# A nanobody interface on a bacterial lipoprotein

The target is a bacterial lipoprotein, or possibly one domain of it, and the binder is a 123-residue nanobody.

Target sequence: MRVISFLTLPLVLAACSPSSPPAGDALFSTLSDLCGQAFEGRVVSDDPRDADWASEILTLHVRECTPGQLRMPMHVGDNRSRTFVLSRVAGGLEFKHEHRHEDGIEDVLSQYGGTTVATPTESHAEFPADQFTRVLFDREGIAVSMQNVWSITLTDTTFTYALDRPGRHFEAEFDLTEPVDAPPPPWGAG

Starting nanobody: QVQLVETGGGLVQAGGSLRLSCAASGSISRVNEMGWFRQAPGKEREFVATIYTGSGKRYYADSVKGRFTISRDNGKNMVYLQMHSLKPEDTAIYYCAAFELVRGIPGLETDYWGQGTQVTVSS

Backbone model:
């Protein structure tokens, strides 16, 4: 099993008259520039628990974009239940998973994720499970997952979605160099 | 729900061997990983070994590699931990655990735990 260790980045203190960009601004803006586009991806990690996802083509669609929020459905084959929701917040970024059933009703296991604690770089942000998520996961009997840290990594050519905790690693990588046709909308989208 | 019952714990001299057994029952068809964890007094529970129910791939903590072997009998819903070359440091309560993906989502696991069985290794 692989554990990804992240270096703690120092807090950058802005000391000039013009305001500094909000934390996470560069990463958010780079994703926002992809608005309207969709990309294919695959699971690149090797945990056997994830075999079902590893057998599918994944599709990321940067579908709905505002100055403060990106809604990015991530389809697993024909399963259109999941939307990544990335938001600008005070002090950084918030990353949430919205889940809906095929009939459009929101799943009980929805809106989980977190807010950055370590300052995001232009290419990388980490989202430890927040208090809402920890309460949800404890209530739903998935307490081991309360230690989850999600991350997003961007390069010129890839978007990477990862999940880490002690003894657990998941990673999916999307090819940004070859956009695909927009997929069907996530379940529950009009 | 999944129920897990451990047996096989006991007192053994250093250098000795024990075999732990875990019987799983209930809604076990969705369990995709089973394993063993241990907790010594005053310490946090720590990973020992796991086995995946589909692939059969096995994982071990560094501290037990080469001394412990995890195995599974699919027909009996049993998981075993064969322990050799036991050390006083292996003294702990050993817990059987089972995990399933909730909604098939990577990283969202339901965990089930047995009551534990004591292993004591005398020097």
């Amino acid at each position: 099993m692989r554990v990804i260790s992240f270096l703690t980045l120092p807090l950058v203190l802005a000391a000039c008259s013009p305001s500094s960009p909000p934390a996470g601004d560069a990463l958010f803006s780079t994703l926002s520039d992809l608005c309207g586009q969709a990309f294919e991806g695959r699971v690149v990690s090797d945990d056997p628990r994830d075999a079902d996802w590893a057998s599918e083509i994944l599709t990321l669609h940067v579908r709905e974009c505002t100055p403060g929020q990106l809604r990015m459905p991530m389809h697993v084959g024909d399963n259109r239940s999941r939307t990544f929701v990335l938001s600008r917040v005070a002090g950084g970024l918030e990353f949430k998973h919205e889940h809906r059933h095929e009939d459009g009703i929101e799943d009980v296991l929805s809106q989980y994720g977190g807010t950055t604690v370590a300052t995001p770089t232009e290419s990388h942000a980490e989202f430890p499970a927040d208090q809402f998520t920890r309460v949800l996961f404890d209530r739903e009997g998935i307490a081991v997952s309360m230690q989850n840290v999600w991350s997003i990594t961007l390069t010129d050519t890839t978007f990477t979605y990862a999940l880490d905790r002690p003894g657990r690693h998941f990673e999916a990588e999307f090819d940004l160099t070859e956009p695909v046709d927009a997929p069907p909308p996530p379940w529950g989208a009009g | 729900q999944v129920q897990l019952v451990e047996t096989g714990g006991g007192l053994v001299q250093a250098g000795g061997s024990l075999r732990l057994s875990c019987a799983a029952s209930g809604s076990i068809s969705r369990v995709n990983e089973m394993g063993w964890f241990r907790q010594a007094p005053g310490k946090e529970r720590e990973f020992v070994a796991t086995i995946y129910t589909g692939s059969g791939k096995r994982y071990y903590a560094d501290s037990v590699k080469g001394r412990f072997t995890i195995s599974r009998d699919n027909g009996k819903n049993m998981v075993y931990l064969q322990m050799h070359s036991l050390k006083p440091e292996d003294t702990a309560i050993y817990y059987c655990a089972a995990f399933e993906l909730v909604r098939g989502i990577p990283g969202l696991e339901t965990d089930y735990w047995g009551q534990g069985t004591q292993v004591t290794v005398s020097s």

The site mixes charge with hydrophobic surface. On the target, a loop carrying P48 and R49 leads into a helix with A51, D52 and W53. Elsewhere in the site lie the hydrophobic L109, Y112, F137, I142 and F170, and the strand arginines R165 and R168. The nanobody engages them mainly through CDR3, with CDR1 and CDR2 meeting the R49 loop. Numbering is sequential along each chain and follows no antibody scheme.

All structures here are computed, and every effect on binding is a judgement drawn from a predicted interface, with nothing measured. Each candidate is built from, and compared with, the best design so far, called the reference.

## Around the target's P48 and R49

The first candidate, Y59F in CDR2, is predicted to bind about as well as the starting design. The tyrosine has no consistent contact with the target, while the phenylalanine rests against the target's P48. Removing the hydroxyl and adding this contact make no evident difference, and the swap is not kept.

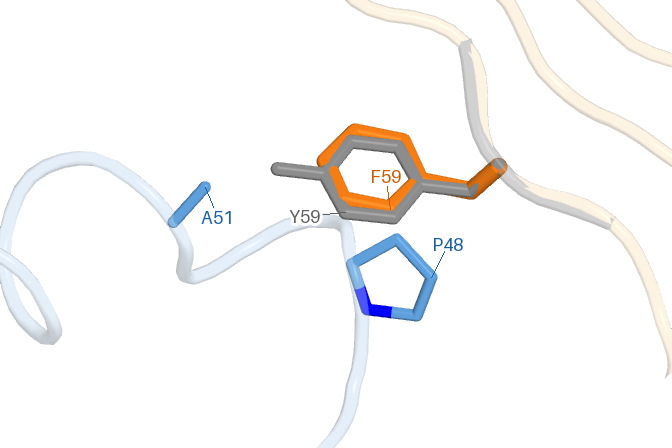
Y59F near the target's P48 and A51, with the old binder laid onto the new pose; the old side chain is gray, the new one orange and the target's residues blue. Dashes in these pictures mark polar contacts in a single prediction; some don't hold up in repeat predictions, and the text doesn't count them.

S55F, also in CDR2, scores level with the reference. The serine only grazes the target's P48, and the much larger phenylalanine finds no lasting partner. The position seems too peripheral for added bulk to matter, so S55 stays.

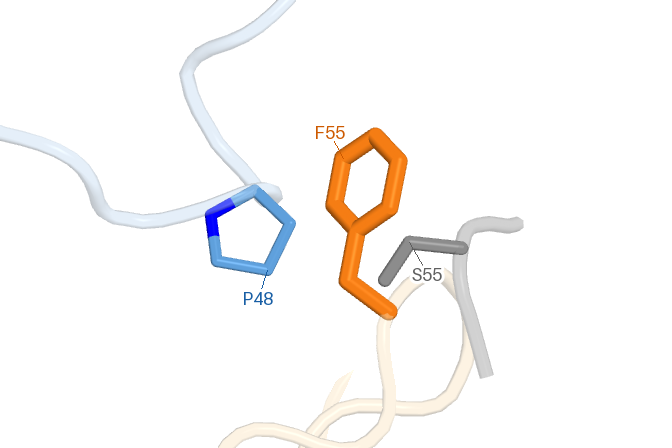
S55F beside the target's P48.

L101E in CDR3 ranks worse. The leucine lies in light contact with the target's R49, D50 and R168. Glutamate might seem suited to the arginines, though it would also bring its charge near D50. The candidate cannot be placed on the target with confidence, so there are no new contacts to explain the result.

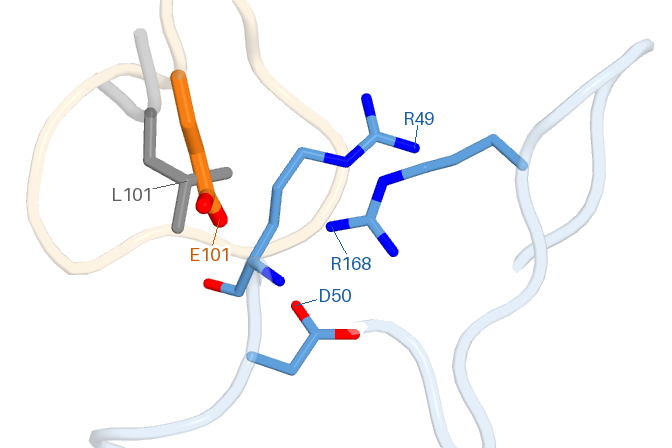
L101E with the target's R49, D50 and R168.

With E33M in CDR1, the nanobody is predicted to bind far better. The glutamate lies against the target's R49 and forms a salt bridge with it; methionine keeps the packing without the charge. The binder's T50 also settles onto the target's P48, while its V102 leaves the target's I142. Arginine has a hydrocarbon stem as well as a charged tip, and the binder's E109 already pairs with R49, so a flexible nonpolar neighbour may serve it better than another acid. This candidate becomes the reference.

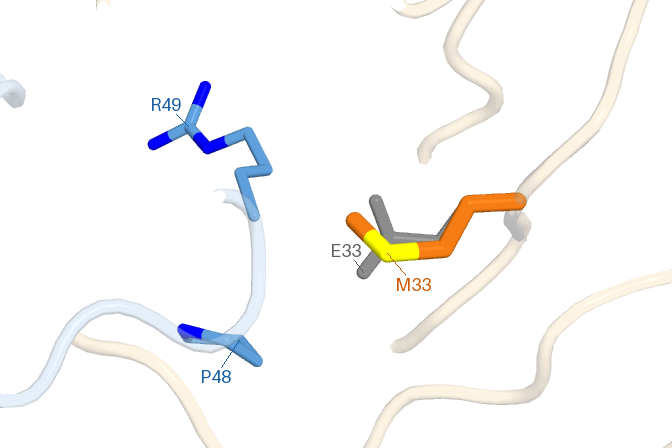
E33M at the target's P48 and R49, with the old binder laid onto the new pose.

F99Y in CDR3 comes out behind in the prediction. Either ring lies against the target's R49, and the candidate even adds a hydrogen bond from the binder's Y52 to the R49 backbone and returns V102 to the target's I142. These contacts do not explain the decline, though the new hydroxyl may be poorly accommodated. F99 is retained.

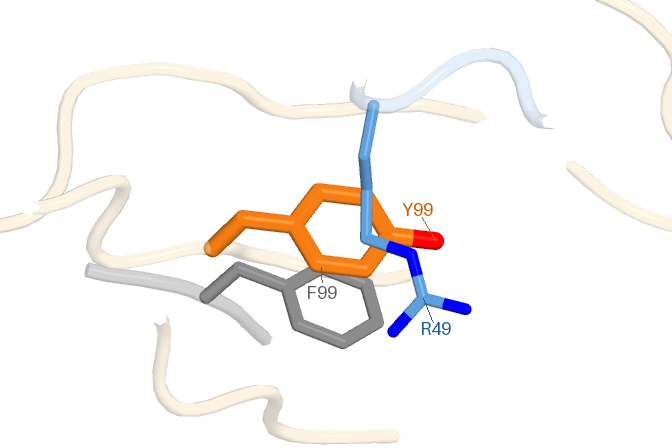
F99Y against the target's R49.

T50M in CDR2 leaves predicted binding essentially unchanged. Methionine covers the target's P48 as threonine does. The binder's Y52 gains contact with the target's A51 and the R49 backbone, and V102 meets I142, but these additions bring no evident benefit and the reference stands.

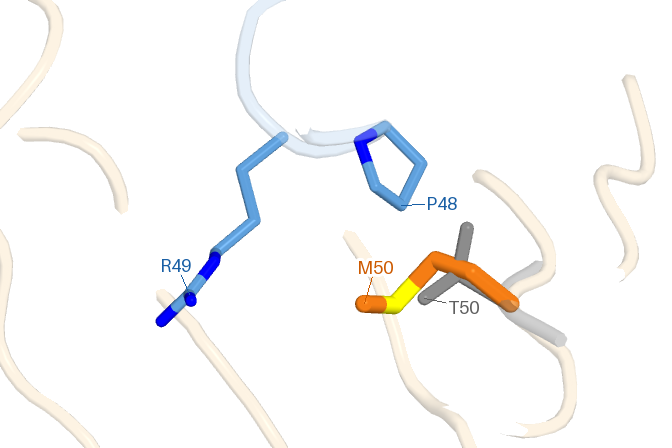
T50M near the target's P48 and R49.

The pair T50I+D111S ranks alongside the reference. Isoleucine also sits on the target's P48, while serine in CDR3 gives up the aspartate's contact with the target's V144. The binder's Y52 bonds to the R49 backbone, and its R103 no longer packs against the target's D107. Opposing effects could cancel, but position 50 appears to accept varied uncharged side chains. Neither swap is kept.

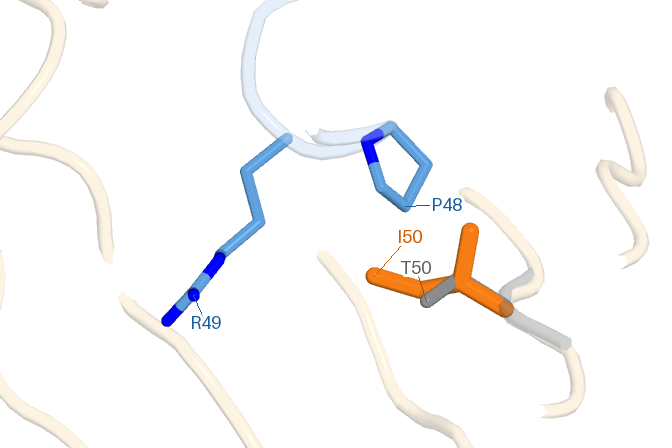
T50I near the target's P48 and R49.

## The target's D52–W53 helix and the CDR3 tip

Y52R+G104N is expected to enhance affinity. In the reference, the binder's Y52 only brushes the target's P48, R49 and A51. Arginine forms a salt bridge with the target's D52 and a hydrogen bond to the R49 backbone. In CDR3, asparagine preserves the glycine's backbone bond to the target's W53, and V102 regains I142. Pairing a long cation with the acidic helix is a plausible source of the gain, although the credit cannot be divided between the swaps. Both enter the reference.

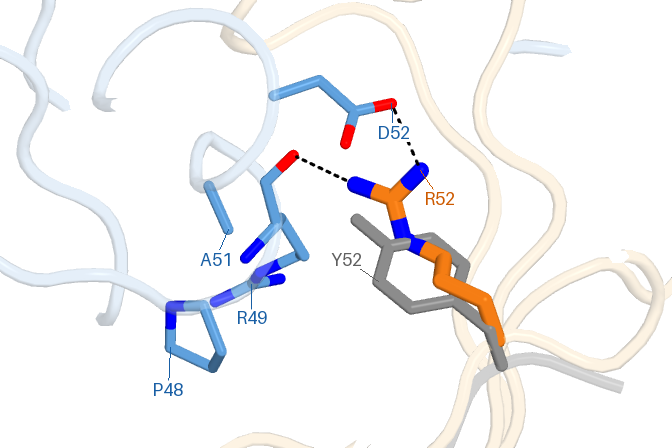
Y52R among the target's P48, R49, A51 and D52.

G107D in CDR3 scores below this reference. The binder's glycine bonds through its backbone to the target's S145, N148 and R165. Aspartate loses the R165 bond but forms a salt bridge with the target's R82 and hydrogen bonds to Y112, W150 and Y161. Its neighbours shift too: the binder's R103 stops packing on the target's D107 and L109, and I105 moves from H99 to W53. Fitting in a side chain may cost more in loop rearrangement than the new bonds return, and glycine stays.

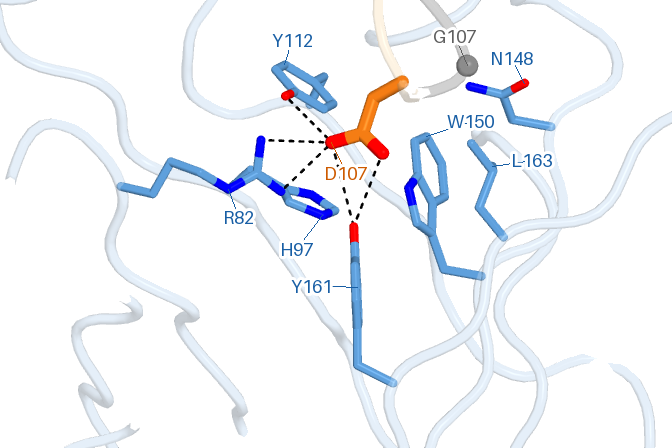
G107D among the target's R82, Y112, N148, W150 and Y161.

The CDR2 swap R52V is predicted to bind worse. Valine, short and uncharged, makes no sustained contact, so the salt bridge to the target's D52 and the bond to the R49 backbone both disappear. This supports a real contribution from the binder's R52, which is retained, though it does not settle what N104 adds.

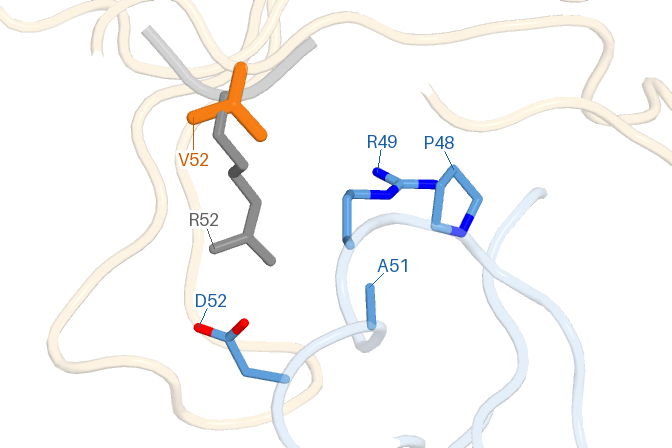
R52V with the target's P48, R49, A51 and D52.

Y59F, now made on the current reference, again has no appreciable effect on predicted binding. Both rings lie on the target's A51, so the hydroxyl seems dispensable. The binder's R52 loses its bond to the R49 backbone without evident penalty, suggesting that its salt bridge matters more. Y59 remains.

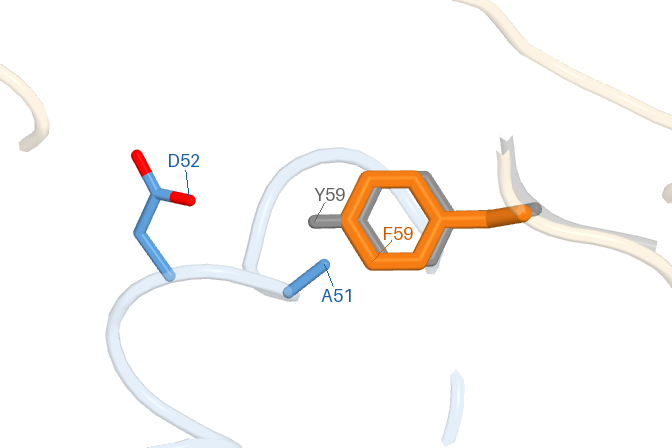
Y59F beside the target's A51 and D52.

## The hydrophobic surfaces beneath CDR3

L108Y is expected to reduce affinity sharply. The binder's leucine nestles among the target's Y112, F137 and I142. Tyrosine touches the same residues and adds a hydrogen bond to Y112, but the binder's G107 loses its backbone bond to N148, and R52 its bond to R49. The larger, rigid ring probably fits this pocket poorly and displaces the adjoining backbone. Leucine is kept.

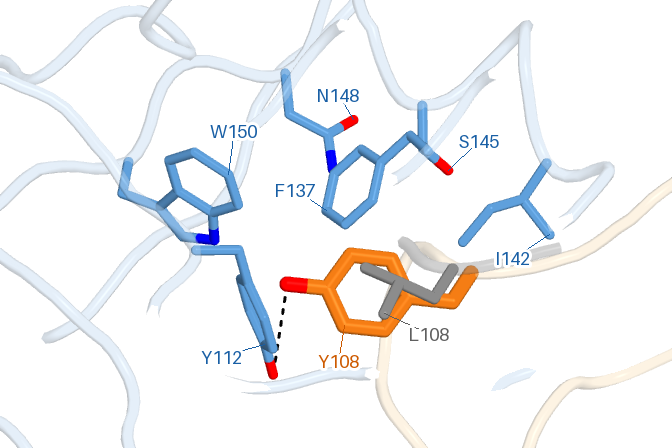
L108Y among the target's Y112, F137, I142 and N148.

G107S also ranks worse than the reference. Serine keeps the backbone bonds to the target's S145 and R165, bonds to N148 and R165 through its side chain, and touches L163 and R168. Meanwhile the binder's V102 and R103 lose their packing on the target's I142 and D107, and R52 releases the R49 backbone. As with aspartate, local gains come with disturbed neighbours, which suggests that the loop needs glycine's small size or conformational freedom.

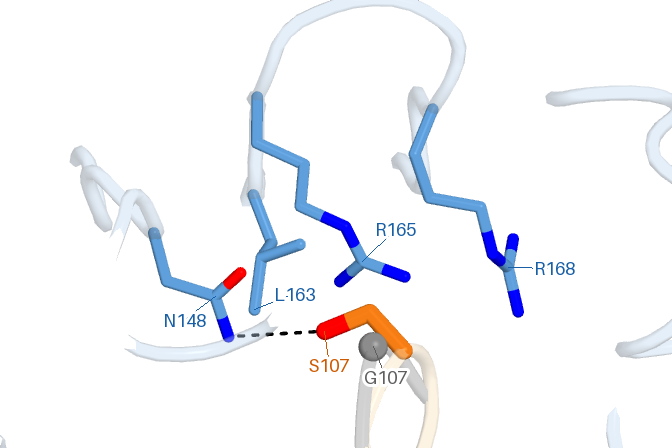
G107S with the target's N148, L163, R165 and R168.

N104I+P106H comes out far behind in the prediction. Isoleucine loses the backbone bond to the target's W53 and only skims S81, H99, H101 and D107. The binder's proline rests on the target's D50, W53 and F170, whereas histidine retains just W53. V102 and R103 again lose packing. The CDR3 tip appears to be unseated, but either swap could be responsible, and both are dropped.

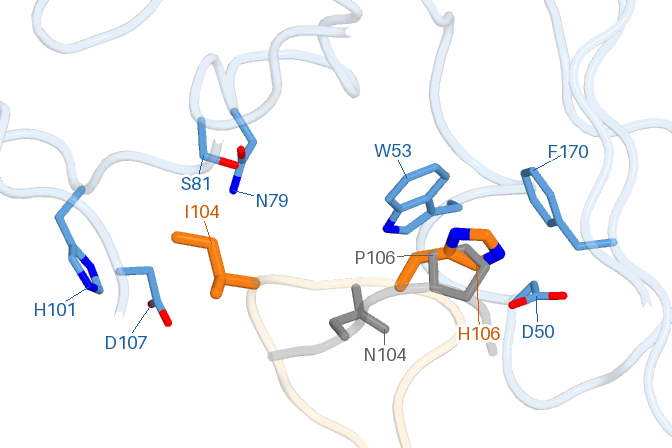
N104I+P106H near the target's D50, W53, S81, H101, D107 and F170.

P106M on its own scores below the reference. Methionine keeps the target's W53 and F170 and reaches M74 and R82, but leaves D50. The binder's N104 gains bonds to the target's N79 and R82, while V102 moves from I142 to L109 and R103 loses packing on D107. Proline restricts the backbone, and it may hold a loop shape that neither methionine nor histidine maintains. P106 stays.

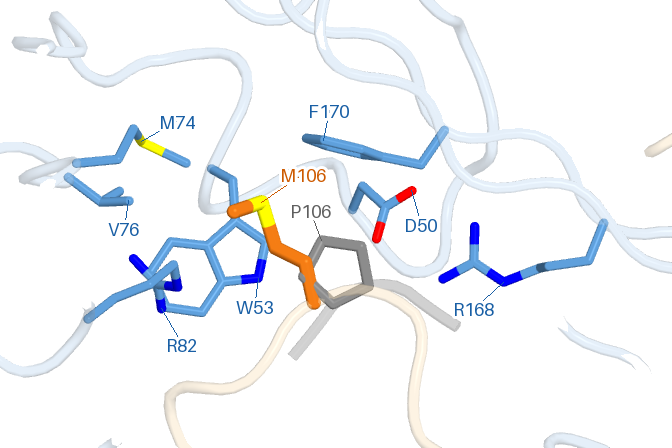
P106M among the target's D50, W53, M74, R82 and F170.

## The flanks of CDR3 and the target's arginines

D111E is predicted to bind better. The binder's aspartate makes only glancing contact with the target's R49 and V144. Glutamate, longer by one methylene, forms salt bridges with R49 and R165 and lies against V144. The added reach seems to outweigh the loss of the binder's R52 and T110 bonds to the target backbone and of E109's packing on R49. The swap is carried into the reference.

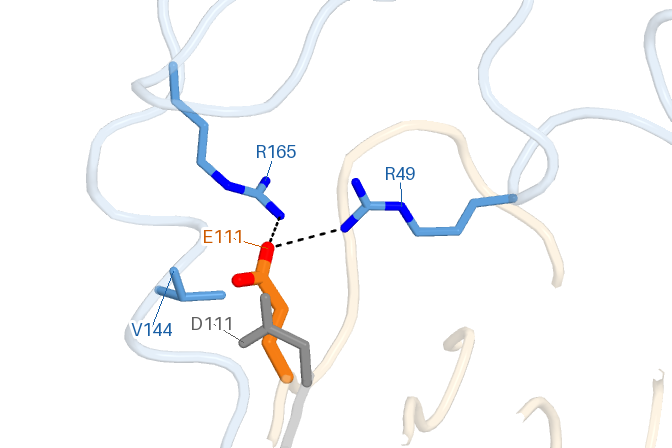
D111E with the target's R49, V144 and R165.

L101P+N104L ranks far worse. The binder's L101 now lies against the target's R49, a contact that proline abandons, while leucine at 104 keeps the backbone bond to W53. The binder's T50 also leaves the target's P48, and E109 loses its backbone bond to S145. Proline may distort the base of CDR3, but the effects of the swaps cannot be separated, and neither is adopted.

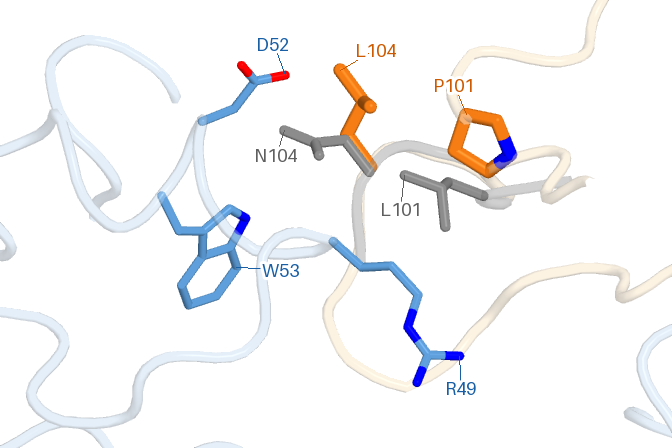
L101P+N104L near the target's R49, D52 and W53.

## What the target asks of a binder

The best design overall is E33M+Y52R+G104N+D111E. It is predicted to bind far better than the starting nanobody, and its interface is modelled with confidence.

Final nanobody: QVQLVETGGGLVQAGGSLRLSCAASGSISRVNMMGWFRQAPGKEREFVATIRTGSGKRYYADSVKGRFTISRDNGKNMVYLQMHSLKPEDTAIYYCAAFELVRNIPGLETEYWGQGTQVTVSS

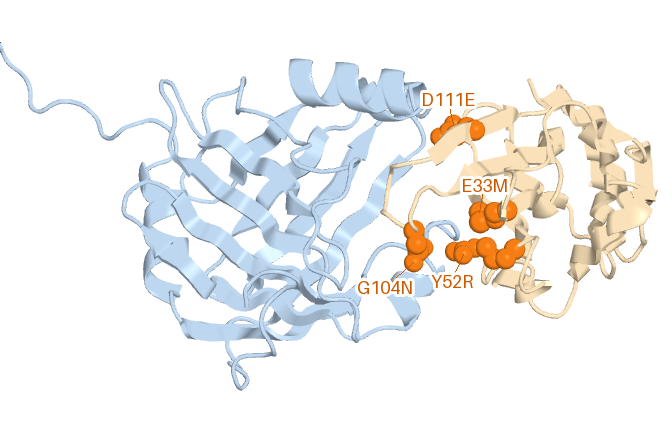
The whole final complex, with the target pale blue, the binder pale orange and the side chains that differ from the start as orange spheres.

The predictions favor surrounding the target's R49 with nonpolar side chains, the binder's M33, F99 and L101, while glutamates at 109 and 111 pair with R49 and R165, and E109 with R168 as well. The target's D52 is best met by a long cation at binder position 52. Binder positions 50, 55 and 59 tolerate the swaps tried but gain nothing from them.

At the CDR3 tip, the predictions favor keeping the loop's shape: P106 against the target's W53 and F170, G107 offering its backbone to S145, N148 and R165, and L108 fitted among Y112, F137 and I142. The binder's R103 pairs with the target's D107, and N104 holds a backbone bond to W53, although hydrophobic replacements at 104 are tested only in pairs.

They count against an acid at binder position 33 or 101, a hydroxyl on the ring at 99, a short nonpolar residue at 52, replacing P106 or G107, and tyrosine at 108. On this target, new contacts seem to help little if the loop must move to make them.